The target was a metallo-beta-lactamase domain-containing protein from Chloroflexota.

Target sequence: MILHKIHFKNSYLNTSYLLKDDFSNEAIIIDVPEEPFPIIEVIEKLNVKIKLVLLTHHHLDHAGGLPVLREKYDFQVALGKADCRSTPTERVAFVEPDIEISDGDNFYIGKEKIQSITVPGHTLGSNCFLIENNLFSGDVLFPGRAGITDSADQFKLTIRSLKEKIYVLNDDIEFFPGHGEGGEKIKDFKAQFDTFIKSDYSEKYGVVWWVDGYKERW

Starting binder: SKKIKRLEKELEYYQLRLKFLEKRLEKYKKEGNEDGEEEVKKKIKYIKKVIKMIKKRLKKAIKEEN

Here is the predicted structure of the unmutated complex.
């Protein structure tokens, strides 16, 4: 599998990912921001055929480019089941996927398996996608912090998801968030996470860091 | 059909999104926020193109079922 990172020069610095099969021109896209022209440019440059779009969650900056992408290409769309019946808003995209993802569902690029890991918190239907040592984390995990949450209950749910499903993964896994550069290793932040979850975070939510002094605009 | 219903819901969503952007444009004009005004104008132009594309697909889908 060949990974292509597609950095958007938008206000949120979205990053989409194209996973190309080693032996064919088939590819899978992870997330489609509004104005998906950077994705289209990569598709045409590589002369690939898009088989499937995997959405990490239903927010507009991760799913809002689908109408434009569908004008040029035919593909299936997968979205986490708990995000599939949400009412669209200014921040929540309209998505009617072909596939409703359940935790542990598998997808394939050639012979390579992509494992879905449902990680509720940022949204109830948030999914990470794991292939080889690459974890596509959407907006659930960033370097040194969780994704934004609207309540302490959502943040507790995010921490539970990270503790039970993500920080138990192989130490050498690199993670690729829905914003920024990606490619940091999970193990490089595990000690700080472990220290943080021993603290009292019961009333915390919003943008919460466990790496001291690190701040990023999202 | 399922395809037509999806396209109708999608069209409704983007028409609503255009209304919100137009209200935001009026707000930025009142505030004198020139950078915000320019950003929203670009987004309005893009959303209008998306609406046109969805309408074209909807018309084609209806014709194909008849």
């Amino acid at each position: 599998m060949i990974l292509h990172k597609i950095h958007f020069k938008n206000s949120y610095l979205n990053t989409s990912y194209l996973l190309k099969d080693d032996f064919s021109n088939e590819a899978i896209i992870i997330d489609v921001p509004e104005e998906p022209f950077p994705i289209i440019e990569v598709i045409e440059k590589l002369n690939v055929k898009i088989k499937l779009v995997l959405l990490t969650h239903h927010h507009l900056d991760h799913a809002g480019g689908l109408p434009v992408l569908r004008e040029k290409y035919d593909f299936q769309v997968a979205l986490g089941k708990a995000d599939c019946r949400s009412t669209p808003t200014e921040r929540v995209a309209f998505v009617e996927p072909d596939i409703e993802i359940s935790d542990g569902d598998n997808f394939y690029i050639g012979k390579e398996k992509i494992q879905s890991i449902t990680v509720p918190g940022h949204t109830l239907g948030s999914n990470c996608f794991l292939i080889e040592n690459n974890l596509f984390s959407g907006d659930v995990l960033f370097p040194g912090r969780a994704g934004i949450t609207d309540s302490a209950d959502q943040f507790k749910l995010t921490i539970r998801s990270l503790k039970e499903k993500i920080y138990v993964l192989n130490d050498d896994i690199e993670f690729f968030p829905g914003h920024g550069e990606g490619g940091e290793k999970i193990k490089d932040f595990k000690a700080q996470f472990d220290t943080f979850i021993k603290s009292d975070y019961s009333e915390k939510y919003g943008v919460v860091w466990w790496v001291d002094g690190y701040k990023e605009r999202w | 059909s399922k395809k037509i219903k999806r396209l109708e819901k999608e069209l409704e969503y983007y028409q609503l999104r255009l209304k919100f952007l137009e209200k935001r444009l009026e707000k930025y004009k009142k505030e004198g926020n020139e950078d915000g005004e320019e950003e929203v104008k670009k987004k309005i132009k893009y959303i209008k193109k998306v609406i046109k594309m969805i309408k074209k697909r909807l018309k084609k889908a209806i014709k194909e079922e008849n």

All structures and binding effects reported here were computed rather than measured.

## Mutant 1

The predicted verdict on E to I at position 10 with R to E at position 57 was much weaker binding than the parent sequence, the best design so far. Binder E10 had rested against target F94, and binder R57 had hydrogen-bonded to the target's R70 backbone. No reliable complex emerged, and the two effects could not be separated.

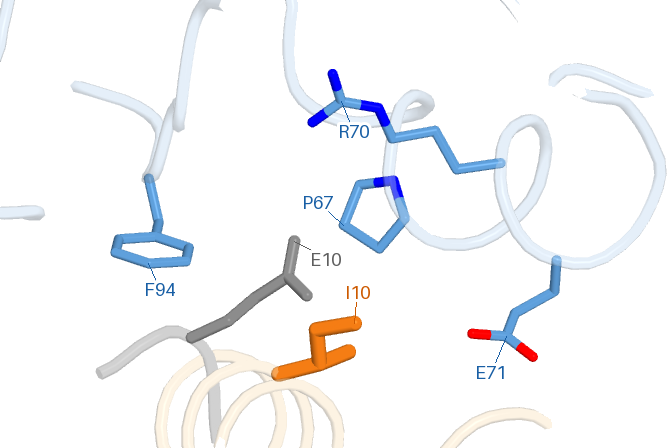
E to I at position 10 near target P67 and F94, with the old side chain gray, the new one orange and target residues blue. Each close-up shows one of several predicted models, with close polar atoms joined by dashes; some don't hold up in repeat predictions, and the text doesn't count them.

## Mutant 2

If tested, E to Q at position 39 was expected to come out about level with the parent sequence, which was retained. The second helix lost a hydrogen bond to target S11, while a new salt bridge between binder K43 and target E35 may have compensated.

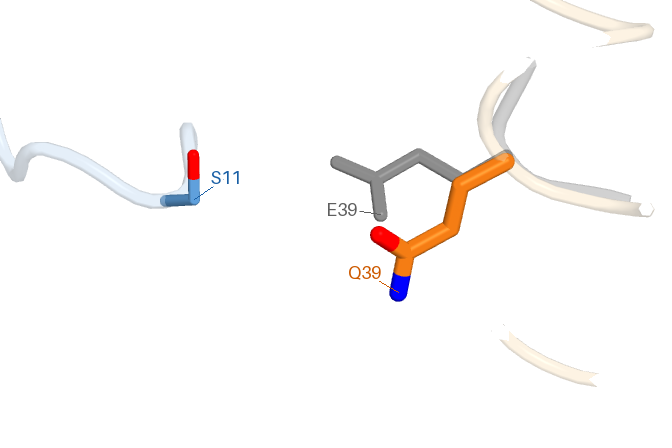
E to Q at position 39 near target S11.

## Mutant 3

R to E at position 6 with R to K at position 57 was expected to lower affinity. Binder R6 had touched target F94 and E96, close to the like-charged R70. The mutant's placement was uncertain, but glutamate may have traded repulsion from R70 for repulsion from E96.

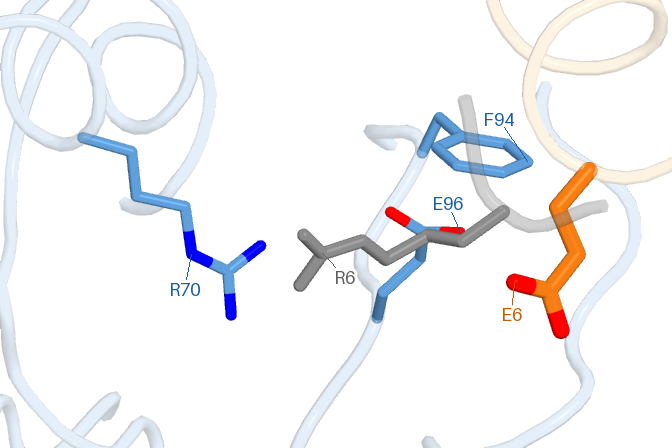
R to E at position 6 near target R70, F94 and E96.

## Mutant 4

The prediction was that Y to N at position 46 greatly weakened binding. This second-helix tyrosine had covered target E35, F37 and V68 and hydrogen-bonded to the E35 backbone. Asparagine gave no dependable complex, probably because it was too small to fill that space.

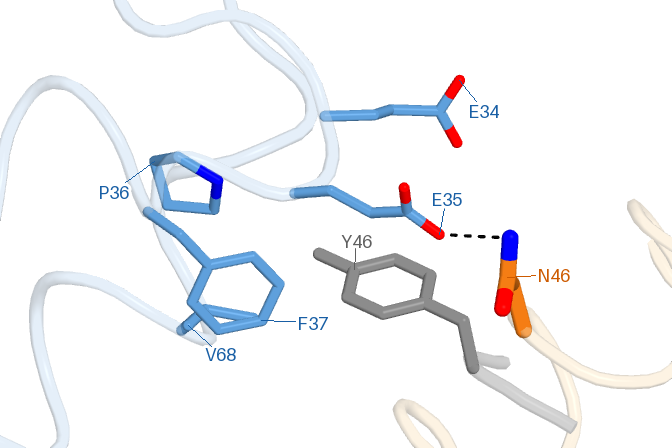
Y to N at position 46 near target E35, F37 and V68.

## Mutant 5

Carrying Y to H at position 46 and I to V at position 47, the binder was predicted to attach less firmly. Its position on the target was unresolved. Binder I47 had only grazed target E34, so losing the larger ring at 46 seemed the likelier cause.

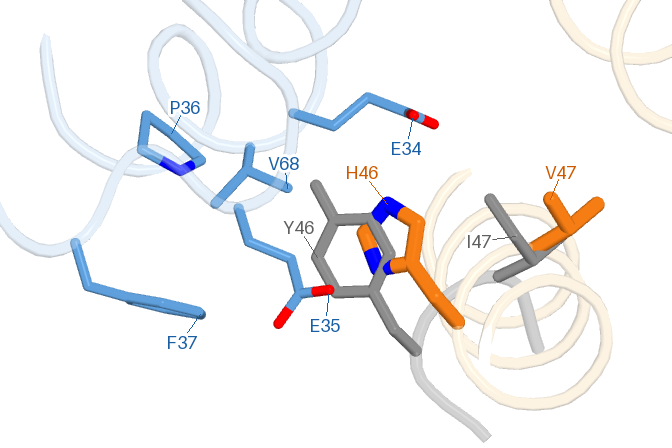
Y to H at position 46 and I to V at position 47 near target E34, E35 and F37.

## Mutant 6

Introduced into the parent sequence, E to D at position 10 and R to Y at position 17 loosened predicted binding. These first-helix replacements shortened a side chain touching target F94 and removed the arginine that paired with target E34 and touched L60. Without a trustworthy complex, the cause remained open.

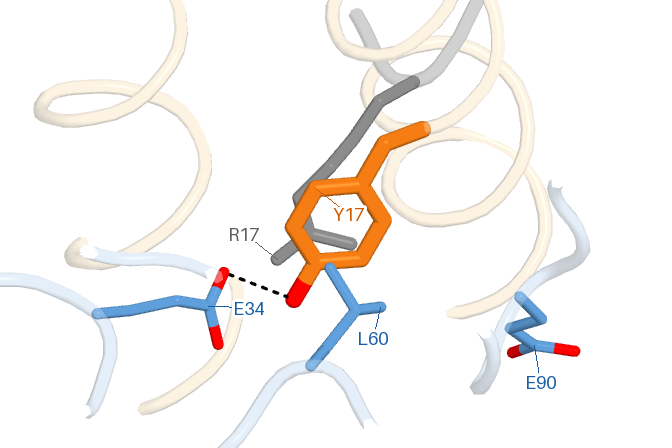
R to Y at position 17 near target E34 and L60.

## Mutant 7

For R to Y at position 6 with R to Q at position 57, the computed verdict was weaker binding. Binder Y6 kept the contacts with target F94 and E96 and hydrogen-bonded to R70, while binder Q57 bonded to target E71 instead of the R70 backbone. These plausible contacts did not explain the decline.

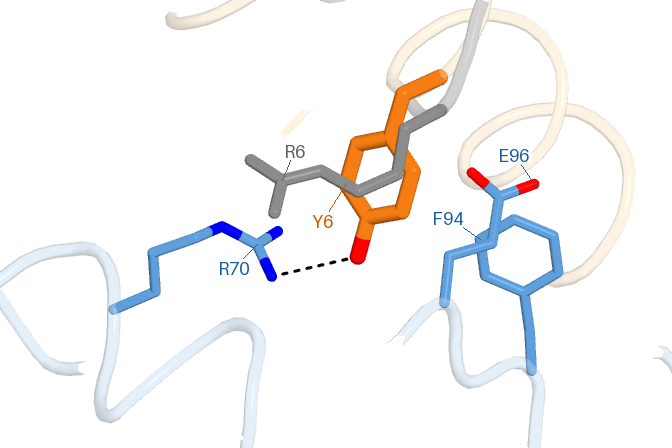
R to Y at position 6 near target R70, F94 and E96.

## Mutant 8

In a test, R to K at position 6 with M to W at position 53 was expected to fall behind the parent sequence. No clear binding arrangement emerged. Lysine conserved the charge, whereas rigid tryptophan may have crowded target V68 and E71, where the flexible methionine had fitted.

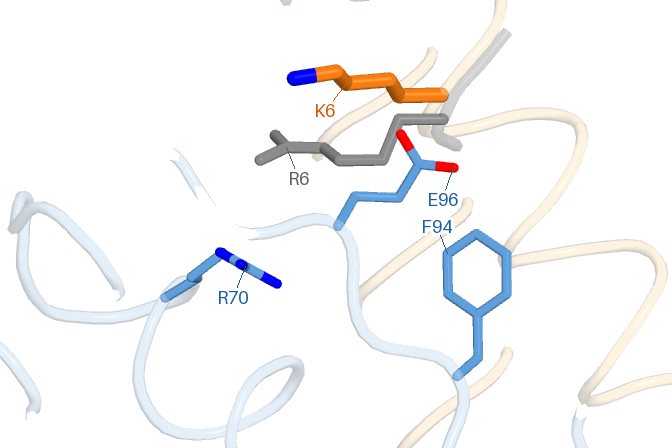
R to K at position 6 near target R70, F94 and E96.

## Mutant 9

K to N at position 9 with R to N at position 24 was expected to reduce affinity. Binder N9 still touched target F94, but the first helix lost salt bridges to target E96 and E90. Hydrogen bonds from binder E39 and R57 also disappeared, suggesting a wider disturbance.

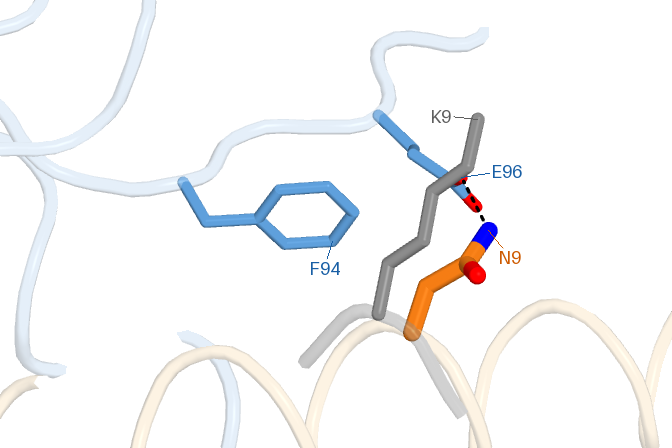
K to N at position 9 near target F94 and E96.

## Mutant 10

Modelling suggested that R to S at position 57 strengthened binding, and this mutant became the parent sequence. The second-helix serine hydrogen-bonded to target E71 in place of arginine's bond to the R70 backbone. Binder R6 gained contact with R70, and binder Y46 left target V68. A small, neutral side chain may have suited this charged patch, since glutamine had reached E71 in mutant 7 without a net benefit.

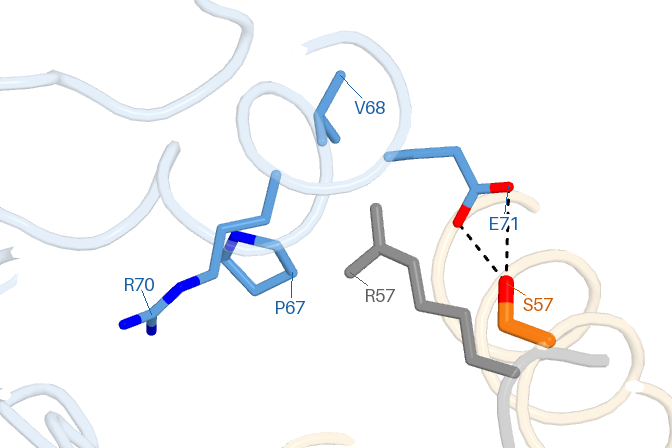
R to S at position 57 near target R70 and E71.

## Mutant 11

With F to A at position 20 and Y to F at position 46, the binder was predicted to hold less firmly. Binder A20 still touched target E90, and binder F46 covered target E35, F37 and V68 but lost the backbone hydrogen bond. Either the missing hydroxyl or the smaller side chain at 20 could have been responsible.

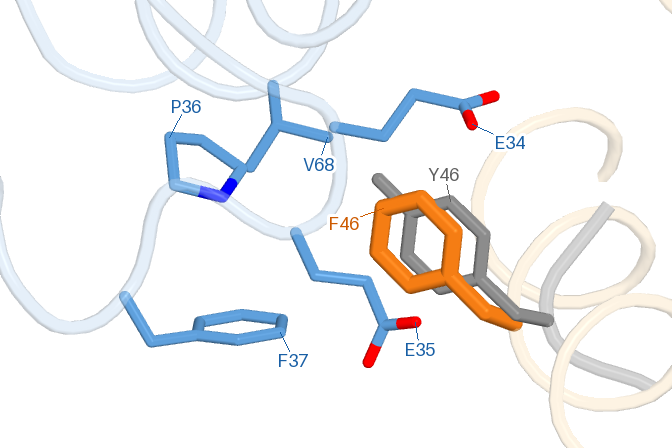
Y to F at position 46 near target E35, F37 and V68.

## Mutant 12

Built into the parent sequence, R to Q at position 6 and S to D at position 57 sharply loosened predicted binding. No credible complex was obtained. Aspartate may have repelled target E71, the serine's partner, although binder R6's contacts with target R70 and E96 were also at stake.

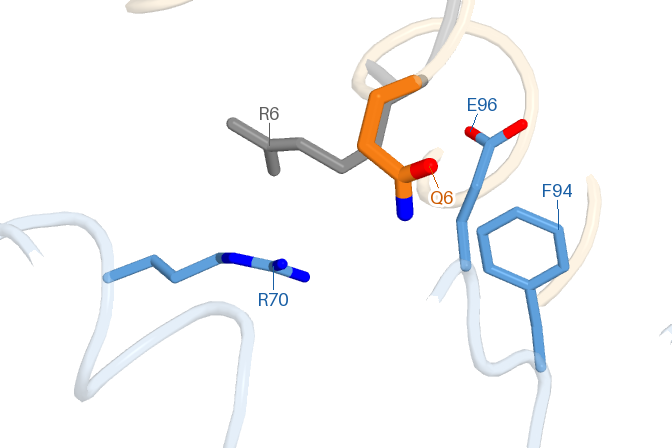
R to Q at position 6, laid onto the earlier design's pose, near target R70, F94 and E96.

## Mutant 13

The modelled verdict on E to I at position 10 with I to M at position 47 was much weaker binding. Binder E10 had contacted target P67 and F94, while binder I47 was peripheral. The complex was again unresolved, and the resemblance to mutant 1 cast suspicion on the branched isoleucine at 10.

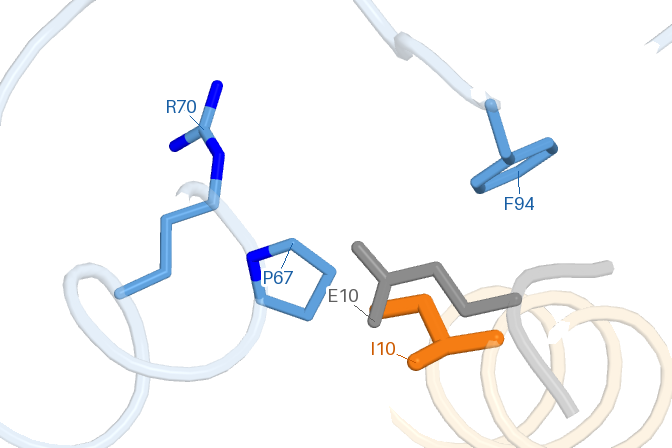
E to I at position 10 near target P67, R70 and F94.

## Mutant 14

If tested, R to I at position 17 with R to L at position 24 was expected to surpass the parent sequence, and both were carried forward. Salt bridges to target E34 and E90 were lost. Binder I17 settled against target P88, T89 and E90, while binder L24 only brushed E90. Binder Y13 and Y14 formed hydrogen bonds to the target backbone at V92 and F94, with Y14 leaving G64 and P67. Closer packing along this loop may have outweighed the lost charge pairs.

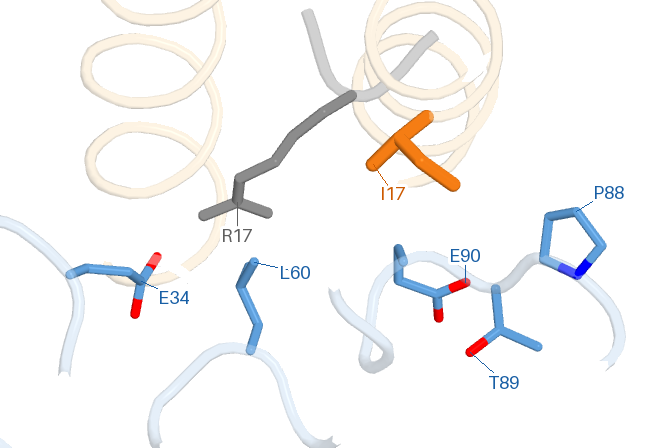
R to I at position 17 near target E34, L60, P88, T89 and E90.

## Mutant 15

K to H at position 9 with Y to I at position 13 was expected to lower affinity greatly. Binder K9 had paired with target E96, and binder Y13 had lain across target P88, V92, A93 and F94. The mutant could not be placed reliably, leaving either replacement a possible cause.

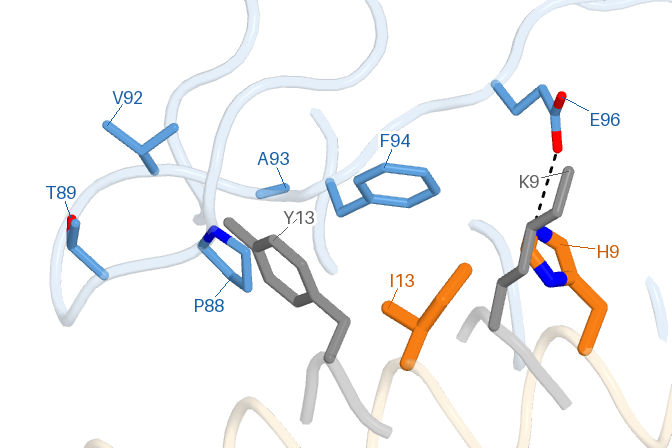
K to H at position 9 and Y to I at position 13 near target P88, F94 and E96.

## Mutant 16

The prediction was that Y to G at position 13 with L to I at position 16 strengthened binding, and the pair entered the parent sequence. Binder G13 scarcely reached target P88 and F94, while binder I16 kept leucine's contact with P88. Binder E10 and Y14 regained target P67, although Y14 lost its bond to F94, and binder I17 moved from target T89 and E90 to L60. Removing the ring may have let the first helix reseat, which also suggested that its loss alone had not caused mutant 15's decline.

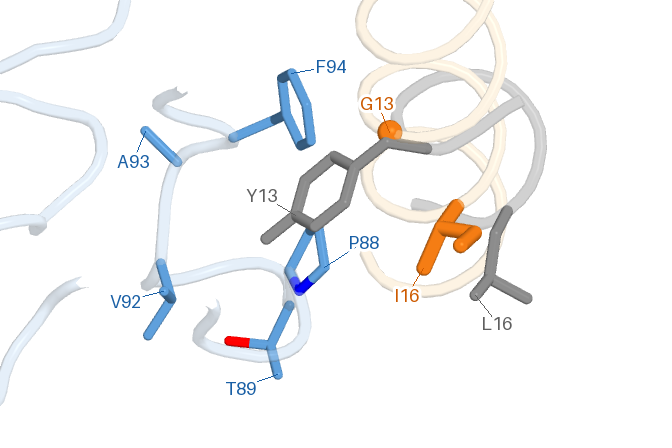
Y to G at position 13 and L to I at position 16 near target P88 and F94.

## Mutant 17

Carrying K to R at position 42, the binder was predicted to attach about as firmly, so the parent sequence was retained. The second-helix lysine had made no lasting target contact. Arginine reached target S11, but this hydrogen bond apparently added little.

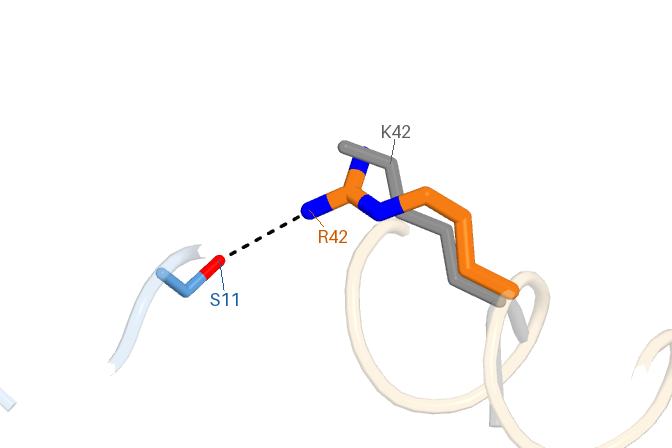
K to R at position 42 near target S11.

## Final design and target preferences

Mutant 16 was the best design, with a confidently modelled interface and much stronger predicted binding than the start. It carried G13, I16, I17, L24 and S57.

Final binder: SKKIKRLEKELEGYQIILKFLEKLLEKYKKEGNEDGEEEVKKKIKYIKKVIKMIKKSLKKAIKEEN

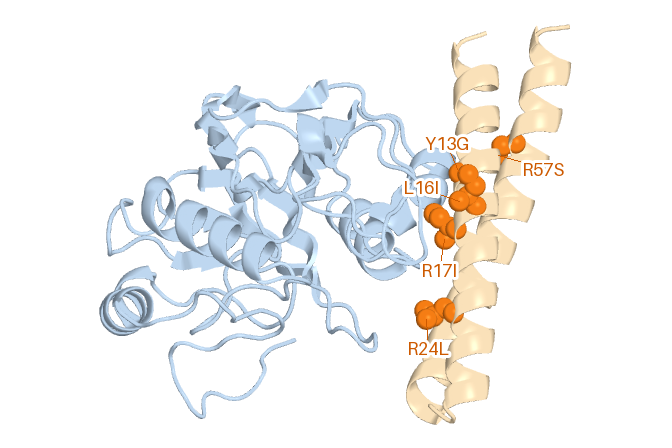
The final complex, with the target pale blue, the binder pale orange and side chains differing from the start as orange spheres.

On the first helix, the predictions favored nonpolar side chains at binder positions 16, 17, 20, 21 and 24 against target L60 and the P88 to A93 loop, with glycine at 13 alongside I16. Binder K9, E10 and Y14 surrounded target F94, with K9 also pairing with E96.

On the second helix, they favored tyrosine at 46, which finally lay against target E34, E35, G64 and V68 and hydrogen-bonded to the G64 backbone. Binder V50 and M53 supplied nonpolar contact around target P67 and V68, and binder K43 paired with target E34. Small, neutral serine suited position 57 beside target E71, while hydrogen bonds to target S11 mattered little.

The predictions argued most directly against asparagine at 46. Isoleucine at 10, acidic residues at 57, tryptophan at 53 and replacements of R6 or K9 were also disfavored, though only ever tried in pairs.